The binder covered a largely helical surface of a DUF6415 family natural product biosynthesis protein from Streptomyces. Glutamines and an arginine lay near the middle of this surface, with leucines, alanines and histidines to either side.

Target sequence: MDLAELEKLEEDLRGHIALLLPGARAAAGRLWSGGIEAHRMAARLDGIERQTRQGLGPGALSAHVQVQQLARDCQYLLARHTAEARR

Starting minibinder, 66 residues: DSEEEIEEMQKELAALEAEFQAKLANGGDDDDEEELEELARRQLVLELKILRAIFRILAEAEEEEQ

Co-folded model of the target and the binder:
Amino acid sequence: MDLAELEKLEEDLRGHIALLLPGARAAAGRLWSGGIEAHRMAARLDGIERQTRQGLGPGALSAHVQVQQLARDCQYLLARHTAEARR
Amino acid sequence: DSEEEIEEMQKELAALEAEFQAKLANGGDDDDEEELEELARRQLVLELKILRAIFRILAEAEEEEQ
Repeated sequence: MDLAELEKLEEDLRGHIALLLPGARAAAGRLWSGGIEAHRMAARLDGIERQTRQGLGPGALSAHVQVQQLARDCQYLLARHTAEARR
Repeated sequence: DSEEEIEEMQKELAALEAEFQAKLANGGDDDDEEELEELARRQLVLELKILRAIFRILAEAEEEEQ
């Protein structure tokens, strides 16, 4: 993919993450705060938020890797969304 | 089924990622950058396919709840 396509995907994925992130944070807040699950989830959400702020790195390789990571972050948030809907 | 298709794509993605990481560990010249970029591109395409499939499953489940 060229850089323009990667930038469009980044924008789209960032938007999806922004929609899902508040719900995932609220779900994390409902977990037992002393439990390892709560710490792992909070750490993952912090990493996701940090990743969305970085922007694309220089070069085609780093840009592809970053957009793939955003897609993975979106999948994780969707899994959390589905899990919360079942409760 | 859709879930089985997603599982097959996840297996393919894992193999591509393993190849990518192996290239990173053994990379030593500039020609490897093109191979790494192509592997990264293939991983991204596959990741997006998986994501679209998950969104489709969620949309279908929400329609059934109406």

All structures and binding effects described here were computed, and nothing was measured.

The binder's second helix made most of the starting contacts, while its first helix supplied Glu17 and Phe20. Each mutant was built on and compared with the template, meaning the best design up to that point, which was initially the starting sequence.

E47M was predicted to diminish binding. The binder's Glu47 had formed a salt bridge with target Arg72, hydrogen-bonded to Gln75 and rested against Gln68 and Ala71. Methionine offers similar reach without the charged carboxylate, so the missing polar interactions were the likely cost. The mutant could not be placed reliably on the target, so this reading rested on the old contacts alone.

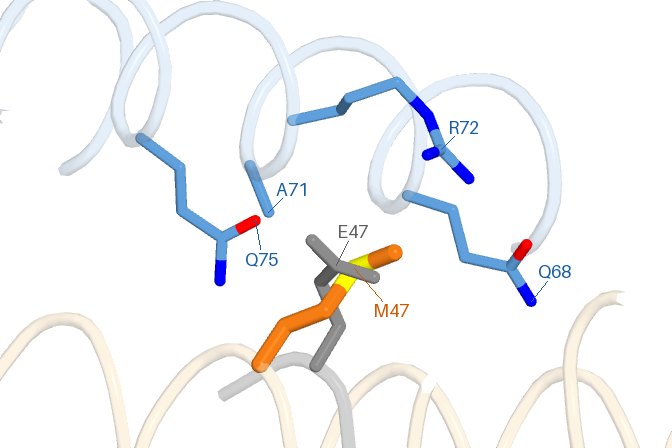
E47M is shown with the old side chain in gray, the new one in orange, and target Gln68, Ala71, Arg72 and Gln75 in blue. Here and below, any dashes link polar atoms that lie close in one sampled model; the description keeps to bonds found in a majority of the models.

The pair E17S/L51V was computed to be unfavorable. In the template, binder Glu17 paired with target Arg72, and binder Leu51 lay against target Ala71, Cys74 and Gln75. Both replacements were shorter and may have fallen short of these partners, but no dependable pose emerged, and their effects could not be separated.

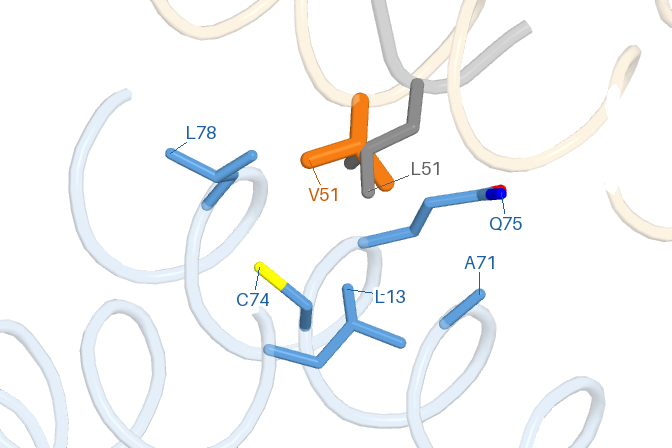
L51V is shown among target Ala71, Cys74, Gln75 and Leu78.

E17Q/L36G was predicted to diminish binding greatly, leaving the binder's position uncertain. Glutamine removed the charge facing target Arg72, while glycine removed the side chain that had covered target Leu61. Glycine also tends to destabilize helices, which may have added to the loss.

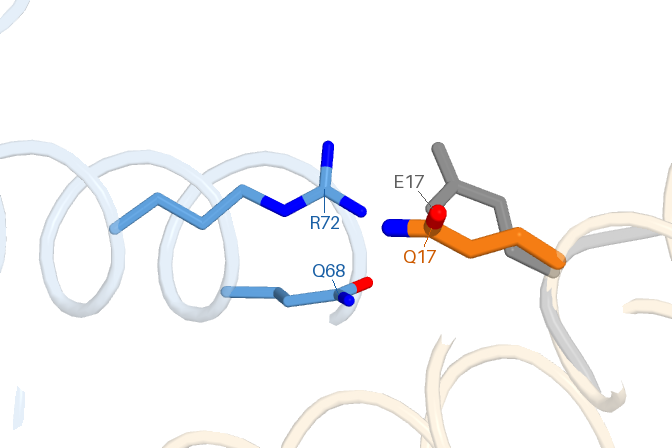
E17Q is overlaid on the template's pose beside target Gln68 and Arg72.

For F20T/L36V, the computed effect was unfavorable. Binder Phe20 and Leu36, on different helices, had both packed against target Leu61. Smaller, beta-branched residues would probably bury that leucine less well, although no trustworthy complex was available to confirm it.

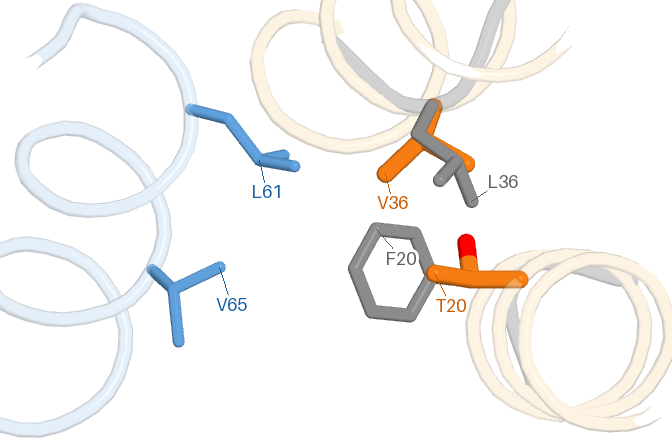
F20T/L36V is overlaid on the template's pose near target Leu61 and Val65.

E47W was computed to be strongly unfavorable, with no well-defined binding mode. Like methionine, tryptophan could not preserve the salt bridge to target Arg72. Its larger penalty suggested that a rigid indole was also hard to accommodate between target Gln68 and Gln75.

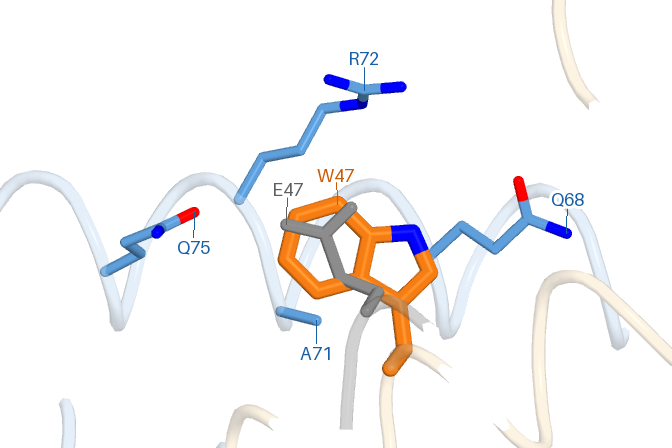
E47W appears with target Gln68, Ala71, Arg72 and Gln75.

Together, F55V/L58M were predicted to diminish binding sharply. Binder Phe55 had sat against target His16, Cys74 and Leu78, whereas binder Leu58 only grazed target Leu78 and Thr82. Losing the broad aromatic ring was a plausible cause, but neither substitution was tested alone, and the new contacts were unresolved.

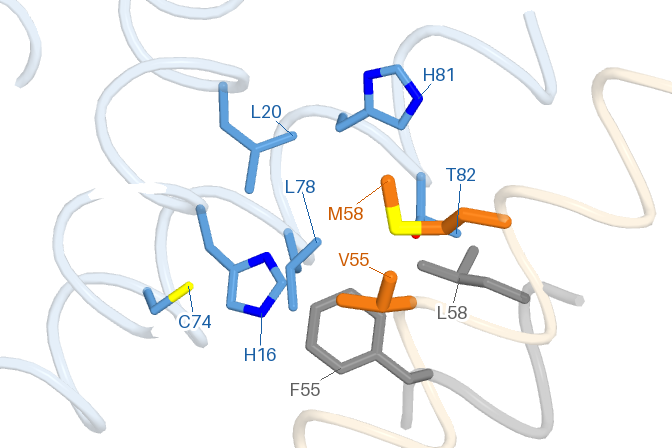
F55V/L58M is drawn with target His16, Cys74, Leu78, His81 and Thr82.

E17Y/E47Y was computed to be highly unfavorable and gave no reliable pose. Both binder glutamates that paired with target Arg72 became bulky and neutral. Tyrosine can form hydrogen bonds, but its hydroxyl was presumably a poor stand-in for a carboxylate beside arginine.

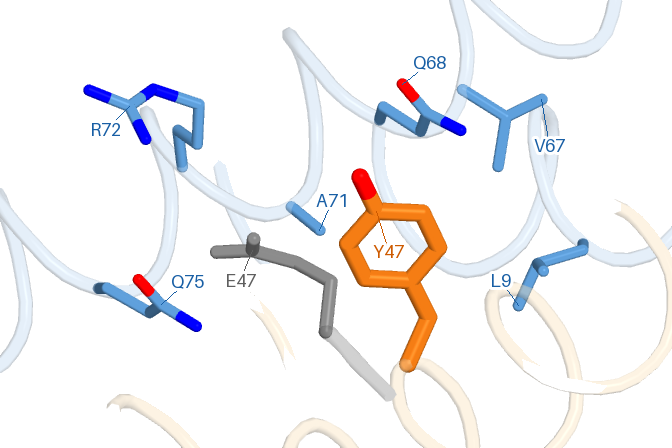
E47Y is shown near target Gln68, Ala71, Arg72 and Gln75.

The substitution L48F was predicted to diminish binding. Binder Leu48 had touched target Leu9, and phenylalanine kept the position hydrophobic. The difficulty may therefore have been the ring's size or flat shape, though the mutant's placement was too uncertain to identify a clash.

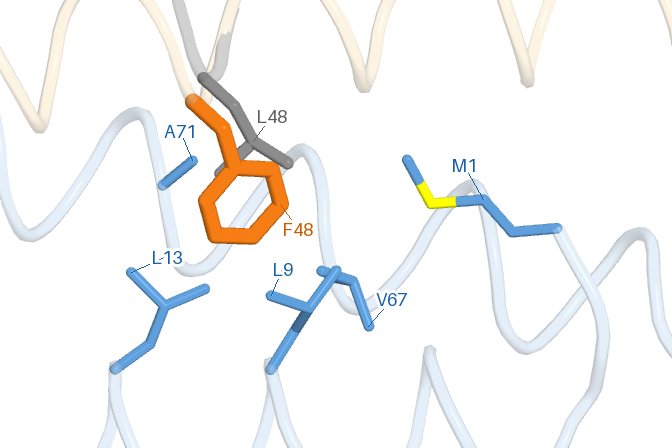
L48F appears among target Met1, Leu9, Leu13, Val67 and Ala71.

With A40Q/E47T, the computed result was strongly unfavorable. The binder's small Ala40 had fitted against target His64, where glutamine would need more room. Threonine at binder position 47 lacked both the length and the charge that had served target Arg72 and Gln75. Either change could have contributed, and no convincing pose distinguished them.

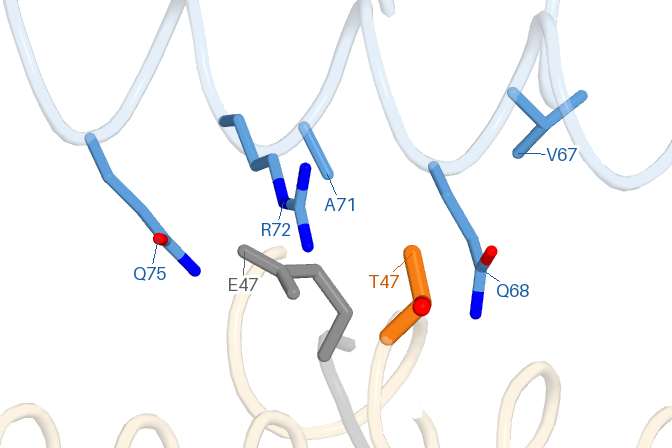
E47T is drawn beside target Gln68, Ala71, Arg72 and Gln75.

L13V/E17L was predicted to diminish binding by a wide margin, and the complex was poorly defined. Binder Leu13 had only brushed target Gln68, while leucine at position 17 could not pair with target Arg72. Valine's modest helix propensity might also have mattered, since the old contacts alone did not explain so large a loss.

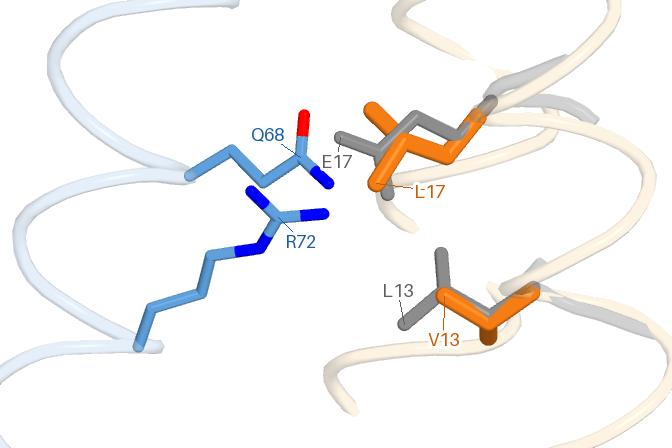
L13V/E17L is overlaid on the template's pose with target Gln68 and Arg72.

On its own, F20M was computed to be very unfavorable. Binder Phe20 had leaned on target Leu61, and the methionine mutant found no secure placement. Hydrophobicity alone was apparently insufficient here; the ring may have offered a firm surface that a flexible chain could not.

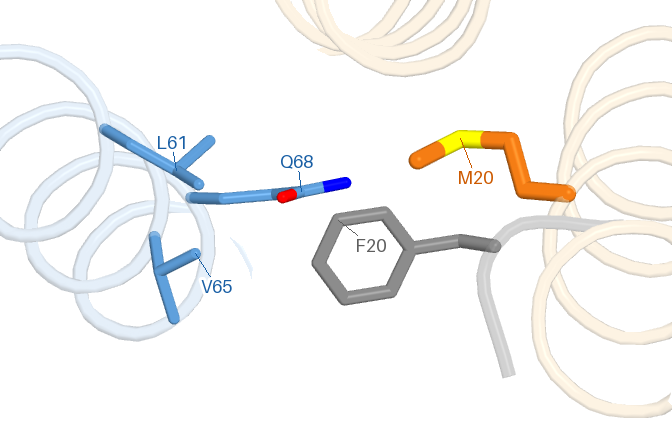
F20M is shown with target Leu61, Val65 and Gln68.

E17M was predicted to diminish binding and yielded no dependable pose. This mutant isolated binder position 17, suggesting that an acidic residue near target Arg72 suited this template better than a nonpolar one. It did not establish whether the salt bridge itself or simply the charge mattered.

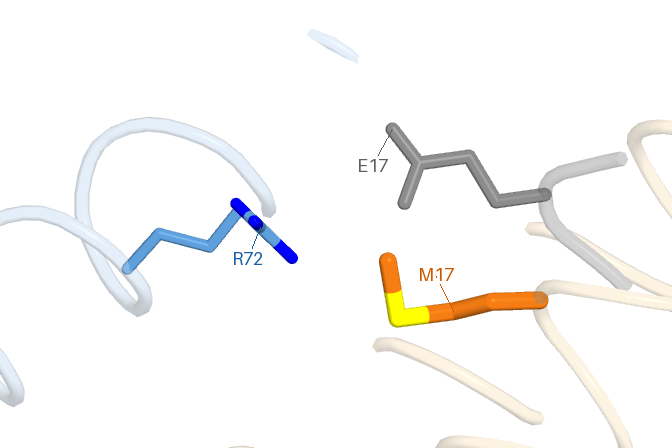
E17M appears beside target Arg72.

The combination L44V/E47Y was computed to be strongly unfavorable. Binder Leu44 had nestled against target Met1, Val67 and Gln68, so valine probably reduced packing just as tyrosine removed a charge facing target Arg72. The new contacts could not be trusted, and the share due to L44V remained unknown.

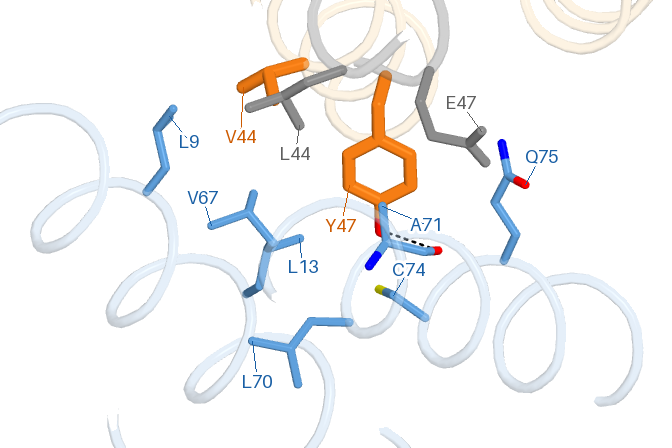
L44V/E47Y is drawn with target Leu9, Val67, Ala71 and Gln75.

E37V was predicted to boost binding. Binder Glu37 had merely skimmed target Ala60, Leu61 and His64, whereas valine packed against Ala60 and Leu61. A compact hydrocarbon probably matched this nonpolar patch better than a carboxylate, which prefers water. The gain came even though binder Glu47 lost its packing against target Ala71, and binder Phe55 against target Cys74. This mutant became the template.

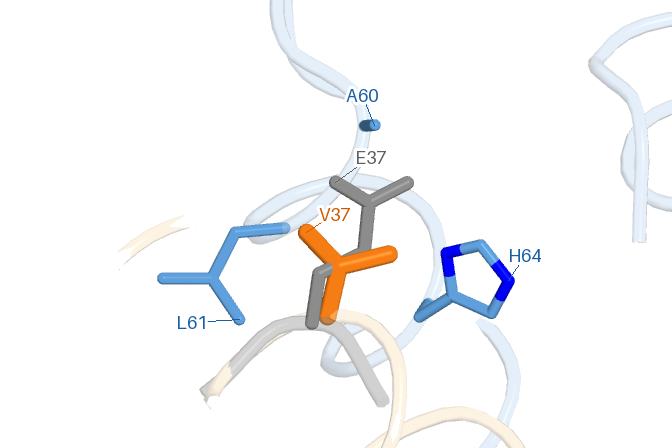
E37V is shown beside target Ala60, Leu61 and His64.

A40P was computed to be severely unfavorable against the Val37 template. Binder Ala40 made only glancing contact there with target Leu61, His64 and Val65, but it lay within the main binding helix. Proline lacks the backbone amide hydrogen that a helix uses, so distortion was a likely explanation, although no reliable pose showed it.

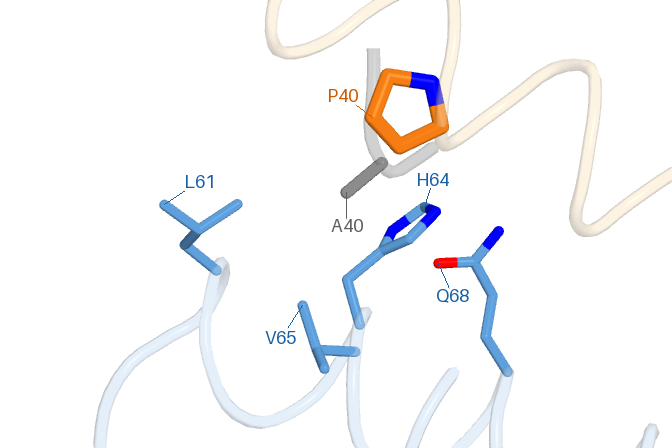
A40P appears with target Leu61, His64, Val65 and Gln68.

I54M/E65N was predicted to boost binding greatly. Binder Ile54 had packed against target Leu78, and methionine extended that contact to Gln75 and Ala79, plausibly because its longer, unbranched chain could lie along the helix. Binder Glu65 had lacked a steady partner, while Asn65 hydrogen-bonded to the backbone of target Ala85; unlike a carboxylate, an amide can donate such a bond. Elsewhere, binder Glu3 gained a salt bridge to target Arg86, and binder Leu58 settled against target His81. Neither substitution could be credited alone, and both joined Val37 in the new template.

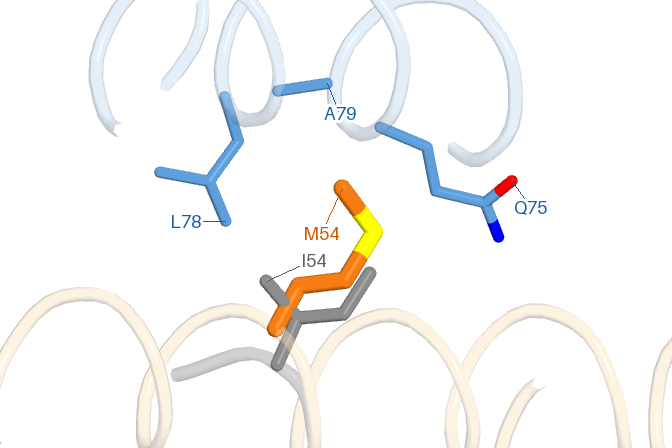
I54M is drawn with target Gln75, Leu78 and Ala79.

On that template, E47V/F55W was computed to be unfavorable. Binder Val47 touched target Ala71 and Arg72 and kept a backbone hydrogen bond to Gln75, but lost glutamate's salt bridge to Arg72 and its side-chain hydrogen bonds to Gln68 and Gln75. Binder Trp55 retained target His16 and Leu78 and added Leu20. Binder Gln43 also lost its hydrogen bond to target Gln68, and binder Ile50 its packing against target Gln75. The added nonpolar contact apparently failed to repay these losses, though F55W alone remained untested.

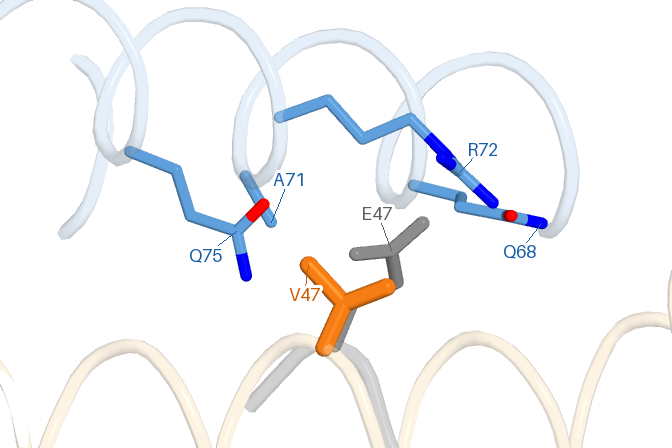
E47V is shown among target Gln68, Ala71, Arg72 and Gln75.

Q10E/E17D left predicted binding essentially unchanged and was not carried forward. Binder position 10 had no steady target contact before or after, and the shorter Asp17 gave up the salt bridge to target Arg72. That bridge thus seemed dispensable here, perhaps because negative charge remained nearby or because this template had more support elsewhere.

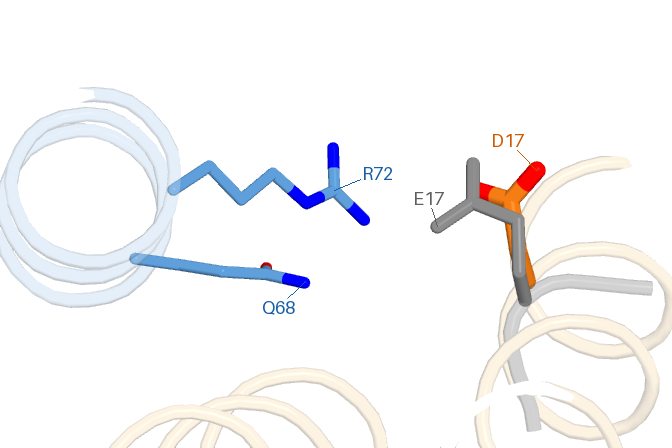
E17D appears near target Gln68 and Arg72.

E33L/I57Y was predicted to diminish binding. Binder Leu33 packed against target Leu61, which glutamate had hardly reached, but binder Tyr57 lost isoleucine's light contact with target Thr82 and Arg86. The links from binder Glu3 to target Arg86 and from binder Asn65 to target Ala85 also disappeared. Losses at that end may have outweighed the new packing, although the substitutions were not separated.

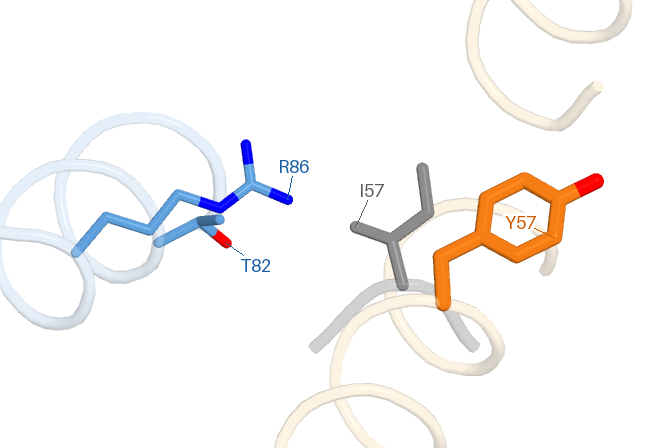
I57Y is drawn beside target Thr82 and Arg86.

The best design overall carried E37V/I54M/E65N. Its interface was modelled with confidence, and it was predicted to bind far better than the starting design.

Final sequence: DSEEEIEEMQKELAALEAEFQAKLANGGDDDDEEELVELARRQLVLELKILRAMFRILAEAEEENQ

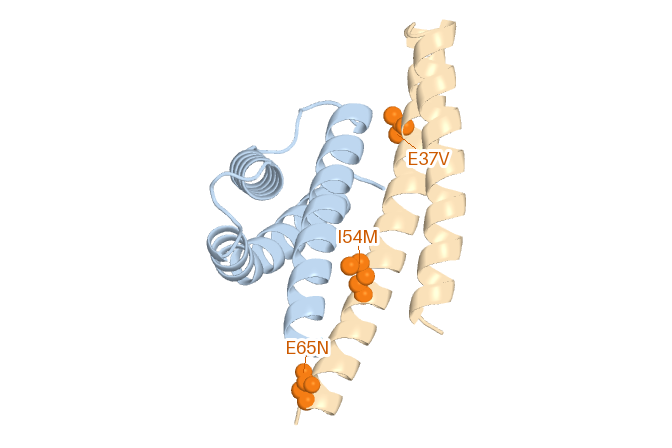
The final complex is shown with the target in pale blue, the binder in pale orange and the E37V/I54M/E65N side chains as orange spheres.

The predictions favored a binder with a polar center and closely fitted hydrophobic flanks. At the center, they favored glutamate at binder position 47, facing target Gln68, Arg72 and Gln75, with binder Gln43 alongside; every mutant that replaced Glu47 fared worse. Position 17 did best with an acidic side chain, although its direct salt bridge did not always appear necessary.

Around target Ala60 and Leu61, the preferred binder had aromatic Phe20, aliphatic Leu36 and compact Val37, the only gain traced to a single substitution. Binder Leu44, Leu48, Leu51 and Phe55 continued the nonpolar face. Toward the target's C terminus, flexible Met54 and hydrogen-bonding Asn65 were favored as a pair, accompanied by contacts from binder Leu58 and Glu3. The predictions argued against neutralizing the acids facing target Arg72, trading the ring at binder position 20 for methionine, adding a ring at 48 or placing proline at 40. Less directly, the double mutants cautioned against shortening the binder's hydrophobic contact residues.